# Minibinder variants against a response regulatory domain-containing protein

The target is a response regulatory domain-containing protein.

Target sequence: MTVLQDLRVLVVENDEMSAALLQMQLVHAGATVVGLAAGVAEALRLLEDSAPDVALLDYRLARNETSEPVAAALTARGVPFVLATGMLAEQLPESMLAGVLLVKPYLSADLSRALARAVGRSSAKA

Starting binder: SNMSRAEIAAGHAAVLARLDAFIAFFKEKGFPDLLALARLLKRRWKRQFSAESDRAKKAEMLRKAGDFLLQLQLEGDERVEEDRRRRQ

Co-folded model of the target and the binder:
């Protein structure tokens, strides 16, 4: 059984190259990518339409946006998130710290562990 | 970033060389999902880089390329290690 088996993930990432890598990593770990958004408006639409279990957010998005409005919407709906970023926690707005922080660069296992933790799956033994 | 035209061209060549090396390596190791990904990344990179005319934006693309190449390297390394552990 894969670590993220049947987990439905919304990916919010502006860079198409990084998004492709993330999709491969998530599928390899057993997850389904239910949406892929480069900006805030698209991410909010997909959040409504795809009912994800968890979101994976980059901090900086298209059109010089941040993912803060997406994080707020996720929180309002009780959908957990992982924030993948090269920034230190001290550099992030408090609203983004509601998610699980995944500091770049990271191993595929760290990505899987962060997502599992965000959704409350035991990352310790079952 | 304040990169010269020559530095941007060299960076572009370096990205392609790294992706070609990944393609050869994943083909040799028999990692078909990573091979397919590396080929997709090469196609998208060539398209996007040639389509962008603004030097500052090209420099930012090169900076971001460092991130996804590093992540691709880490993914490949982890796959090799998984294979080694399976044989022990």
């Amino acid at each position: 059984m894969t670590v993220l088996q049947d987990l439905r993930v919304l990916v919010v990432e502006n860079d198409e190259m990084s998004a492709a890598l993330l999709q491969m990593q998530l599928v390899h770990a057993g997850a389904t990518v239910v949406g892929l958004a480069a900006g805030v408006a698209e991410a909010l639409r997909l959040l409504e339409d795809s009912a994800p279990d968890v979101a994976l957010l980059d901090y900086r998005l298209a059109r010089n946006e941040t993912s803060e409005p997406v994080a707020a919407a996720l929180t309002a709906r009780g959908v957990p998130f992982v924030l993948a970023t090269g920034m230190l926690a001290e550099q992030l707005p408090e609203s983004m710290l509601a998610g699980v922080l995944l500091v770049k660069p990271y191993l595929s296992a760290d990505l899987s562990r962060a997502l599992a933790r965000a959704v409350g799956r035991s990352s310790a033994k079952a | 970033s304040n990169m010269s035209r020559a530095e941007i061209a060299a960076g572009h060549a370096a990205v392609l060389a790294r992706l070609d090396a990944f393609i050869a390596f994943f083909k040799e190791k028999g990692f078909p999902d990573l091979l397919a990904l590396a080929r997709l990344l090469k196609r998208r990179w060539k398209r996007q880089f040639s389509a962008e005319s603004d030097r500052a934006k090209k420099a930012e693309m090169l900076r971001k390329a460092g991130d996804f190449l590093l992540q691709l390297q880490l993914e490949g390394d982890e796959r090799v290690e998984e294979d080694r552990r399976r044989r022990q």

The structures and outcomes described here are all computed predictions, not measurements.

1. Phe68His + Glu78Ile ranks far worse than the starting binder, which serves as the template until a design outranks it. His68 keeps the contact with target Met17, reaches Leu21 and hydrogen-bonds to Ser18. Ile78 cannot replace the glutamate's hydrogen bond to the backbone of target Ala109, and binder Arg44 and Leu72 lose packing. Either mutation could be responsible.

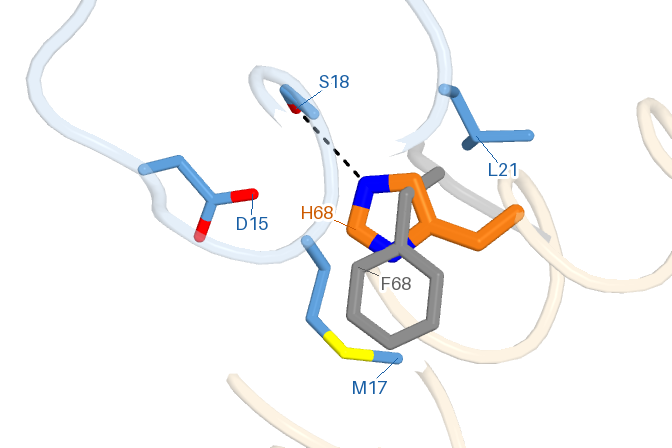
Phe68His with target Asp15, Met17, Ser18 and Leu21, showing the old side chain in gray, the new in orange and the target's residues in blue. In every panel, a dashed line is a polar contact in that particular model; a bond that most other predictions lack is treated as absent in the text.

2. Trp45Phe + Glu78Ile has a large negative predicted effect. In the template, Trp45 grazes target Met17 and Glu78 bonds to target Ala109. The variant cannot be placed reliably, so its contacts offer no explanation. Suspicion falls on Glu78Ile, shared with design 1, though neither design isolates it.

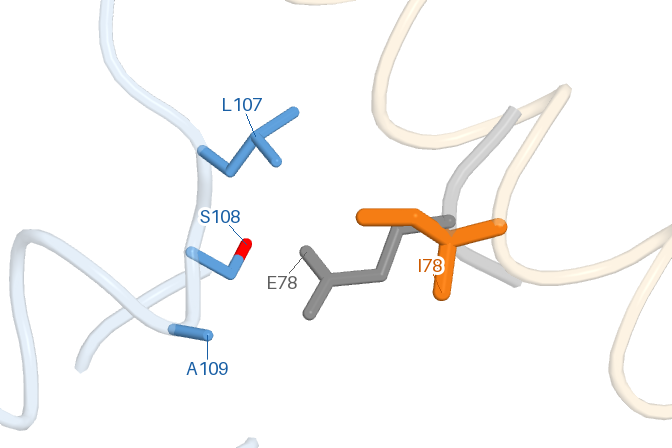
Glu78Ile with target Leu107, Ser108 and Ala109.

3. Asp33Glu + Gln71Phe ranks much worse. Binder position 33 stays at the margin of the interface. Phe71 lies against target Leu21 and Gln25 but gives up the glutamine's hydrogen bond to the Tyr106 backbone. Binder Leu34, Arg44 and Leu74 also lose contacts, suggesting a disturbance along both contacting helices.

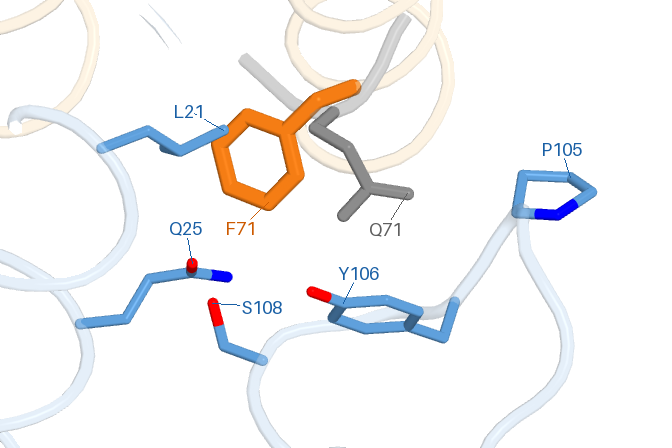
Gln71Phe with target Leu21, Gln25, Pro105, Tyr106 and Ser108.

4. For Leu40Arg + Glu75Gln, the predicted effect is negative. Binder residue 40 only brushes target Ala20 in either form. Glu75, on the binder's third helix, rests on target Met24 and hydrogen-bonds to Gln25 and Ser108, whereas Gln75 merely touches Gln25. That loss may explain the result, along with the broken salt bridge from binder Arg47 to target Glu16.

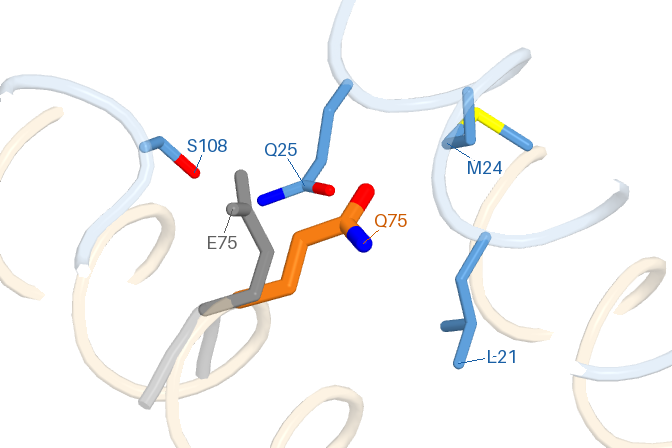
Glu75Gln with target Leu21, Met24, Gln25 and Ser108.

5. Trp45Ser + Glu82Leu ranks worse. The original residues lightly touch target Met17 and His28, respectively, and neither replacement makes a lasting contact. Hydrogen bonds to target Glu16 and Ser108 disappear elsewhere, so these peripheral positions may support their neighbours.

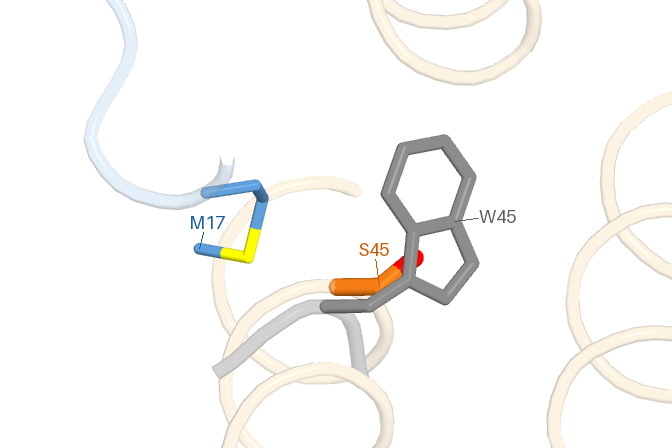
Trp45Ser with target Met17.

6. Leu34Thr + Arg79Tyr is strongly negative in the predictions. Leu34 covers target Met24 and Arg79 leans on target His28, but neither new side chain engages the target. The binder's second helix also loses hydrogen bonds to target Glu16. Threonine may be too short and polar for position 34, although its effect cannot be separated from the tyrosine's.

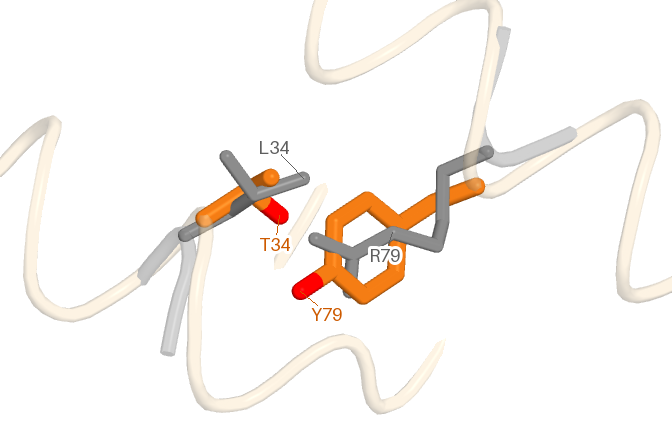
Arg79Tyr and Leu34Thr, with the old binder overlaid on the new pose and no target residue near enough to draw.

7. Leu72Lys alone ranks far worse. The leucine sits against target Leu21, while the lysine finds no stable partner and the binder adopts a different pose. A charge is probably poorly tolerated at this nonpolar contact.

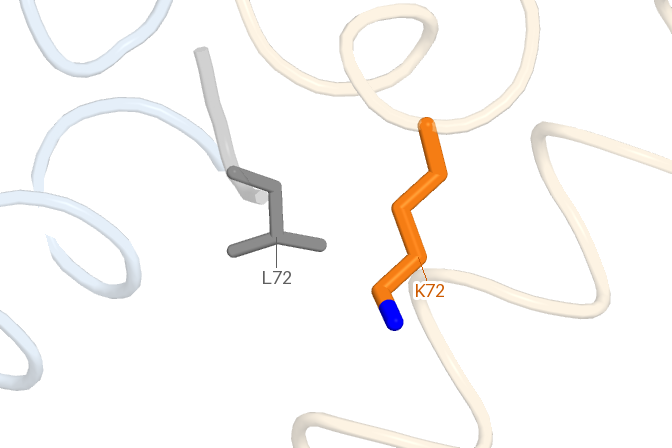
Leu72Lys, with the old binder overlaid on the new pose and no target residue within drawing range.

8. Leu40Val + Glu75His ranks about level with the template and is not kept. Val40 loses a faint contact with target Ala20. His75 packs against target Leu21 and Gln25 and preserves the hydrogen bond to Ser108, which may help offset the loss of two polar links to target Glu16.

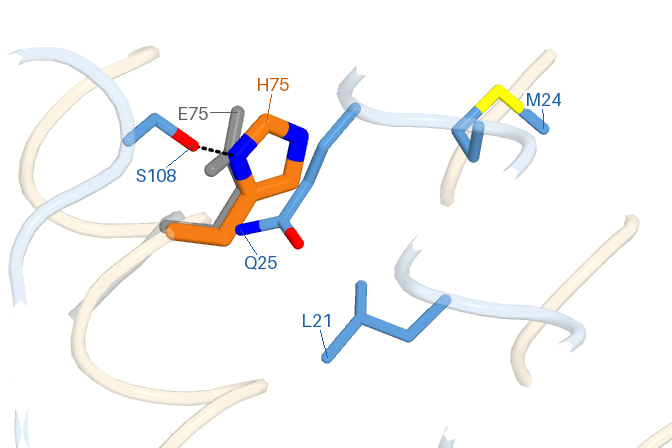
Glu75His with target Leu21, Met24, Gln25 and Ser108.

9. Arg44Ile + Leu74Asp ranks better and becomes the template. Ile44 trades the arginine's hydrogen bond to the backbone of target Glu16 for packing on that residue, and still touches Met17. Asp74 stays against target Leu107 and adds a hydrogen bond to the Ser108 backbone, which a leucine side chain cannot make. Binder Trp45 settles onto target Met17, while binder Gln71 loses its bond to target Tyr106. Either mutation, or both, could supply the gain.

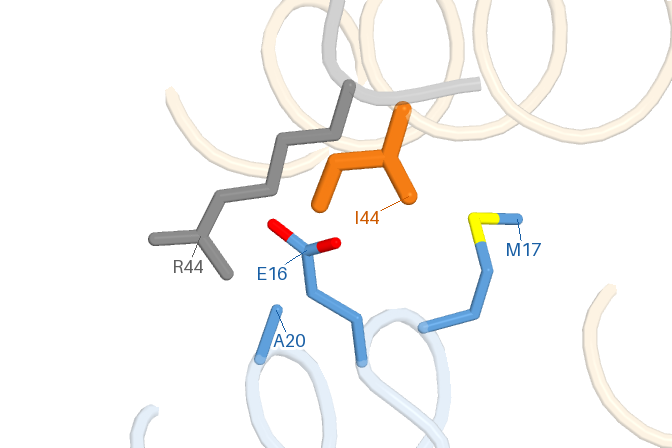
Arg44Ile with target Glu16, Met17 and Ala20.

10. Arg79Glu is roughly neutral, and the template keeps its arginine. The glutamate scarcely reaches target His28, and binder Glu75 slips off target Met24. Close packing between position 79 and the histidine therefore appears dispensable.

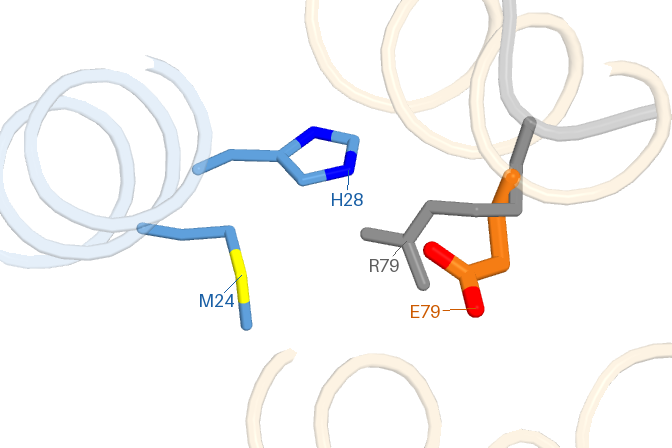
Arg79Glu with target Met24 and His28.

11. Arg79Pro + Glu82Asp ranks far worse. Both positions let go of target His28, to which Glu82 hydrogen-bonds in this template. The pose shifts, moving binder Leu37 from target Ala20 and Leu21 to Gln23 and Val27. Since glutamate is tolerated at 79, helix distortion by proline is a plausible cause, though the shorter Asp82 may contribute.

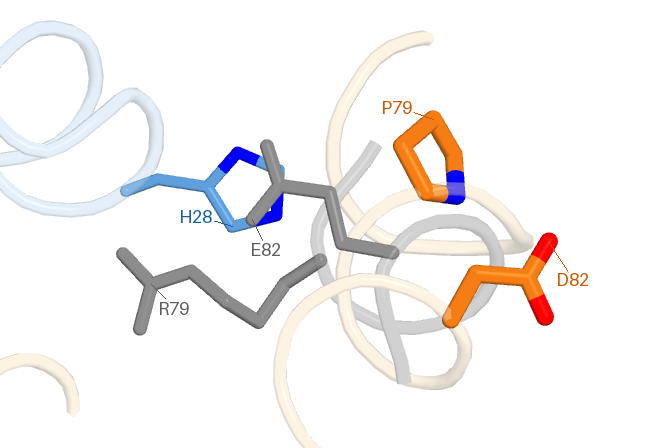
Arg79Pro and Glu82Asp with target His28, the old binder overlaid on the new pose.

12. Glu75Lys has a negative predicted effect. Lysine still touches target Gln25 but loses the packing on Met24 and the hydrogen bonds to Gln25 and Ser108. Binder Arg79 also leaves target His28. Like Gln75 in design 4, it seems to surrender contacts without offering anything in return.

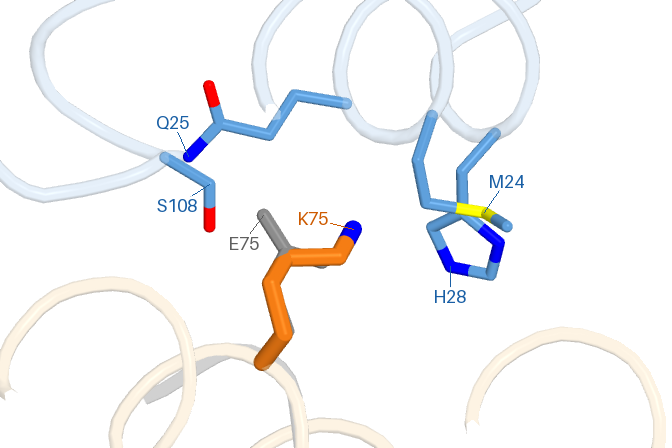
Glu75Lys with target Met24, Gln25, His28 and Ser108.

13. With Glu75Leu the predicted effect is positive, and the mutation joins the template. Leucine also forfeits both hydrogen bonds, but stays against target Met24 and Gln25. Binder Asp33 now packs against target Met24, and binder Leu41 and Phe68 reach target Leu21 as Leu37 leaves it. Nonpolar contact may be what position 75 needs: glutamate, histidine and leucine each reach target Met24 or Leu21, while glutamine and lysine reach neither.

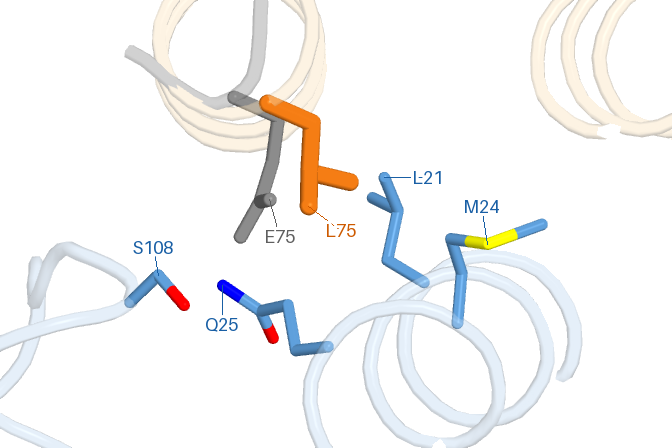
Glu75Leu with target Leu21, Met24, Gln25 and Ser108.

14. Leu34Pro + Leu72Arg ranks much worse. In the template, Leu34 rests on target Met24 and Leu72 skims target Leu21. The variant has no dependable pose from which to read contacts. Proline may disrupt the second helix, and arginine repeats the positive charge that fares poorly in design 7.

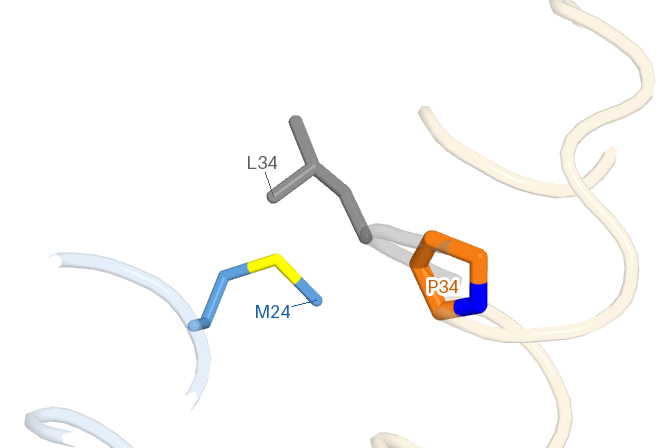
Leu34Pro with target Met24, the variant overlaid on the earlier design's pose.

15. Ile44Leu + Asp67Gly leaves the ranking essentially unchanged and is not carried forward. Leu44 covers target Glu16 and Met17 as isoleucine does, suggesting that either aliphatic side chain serves. Gly67 loses most of the aspartate's contact with target Pro105, at little apparent cost.

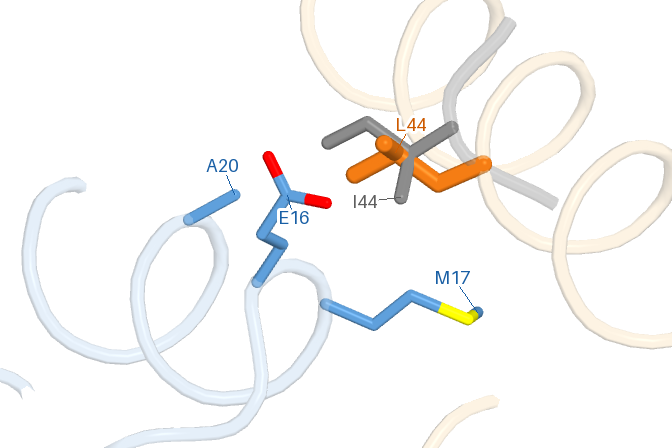
Ile44Leu with target Glu16, Met17 and Ala20.

16. Phe68Gln + Gln71Phe ranks better, and both mutations are kept. Gln68 leaves target Met17, stays on Leu21 and uses its amide to hydrogen-bond to Asp15 and Ser18. Nearby, binder Lys64 gains a salt bridge to target Asp15. Where Gln71 touches only target Leu21, the phenyl ring spans Leu21, Gln25, Tyr106, Leu107 and Ser108. Gln71Phe also appears in the much worse design 3, but here it has a different partner mutation and no hydrogen bond to Tyr106 to sacrifice. Its value probably depends on context, and neither mutation can be credited alone.

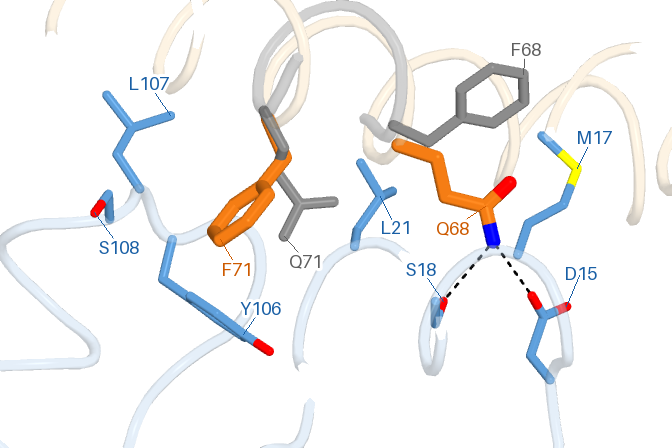
Gln71Phe and Phe68Gln with target Asp15, Met17, Ser18, Leu21, Tyr106, Leu107 and Ser108.

Design 16 is the best overall, ranking far better than the start with a confidently predicted interface. It carries Arg44Ile + Phe68Gln + Gln71Phe + Leu74Asp + Glu75Leu.

Final binder: SNMSRAEIAAGHAAVLARLDAFIAFFKEKGFPDLLALARLLKRIWKRQFSAESDRAKKAEMLRKAGDQLLFLQDLGDERVEEDRRRRQ

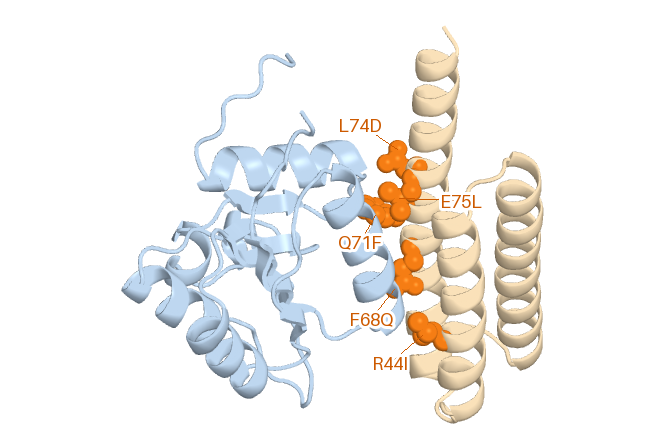
The whole final complex, with the target pale blue, the binder pale orange and the side chains that differ from the start as orange spheres.

The predictions favor a binder that covers target Met17, Ala20, Leu21 and Met24 with nonpolar side chains from two helices. The binder's second helix supplies Leu34, Leu37, Leu41, Trp45 and isoleucine or leucine at 44. The third supplies Leu72, Leu75 and, when paired with Gln68, Phe71. Single mutations support the leucines at 72 and 75, while the other preferences rest on paired mutations or modelled contacts.

Around that core, the favored design places polar partners. Binder Lys64 meets target Asp15, Gln68 meets target Asp15 and Ser18, and Arg47 and Gln48 meet target Glu16. Acidic binder residues at 74 and 78 hydrogen-bond to target Ser108, and Glu82 to target His28.

The predictions argue against a positive charge at binder position 72 and lysine at 75. Less certainly, because the evidence comes from pairs, they also disfavor glutamine at 75, isoleucine at 78, replacing Leu34 or Trp45, and proline within either contacting helix.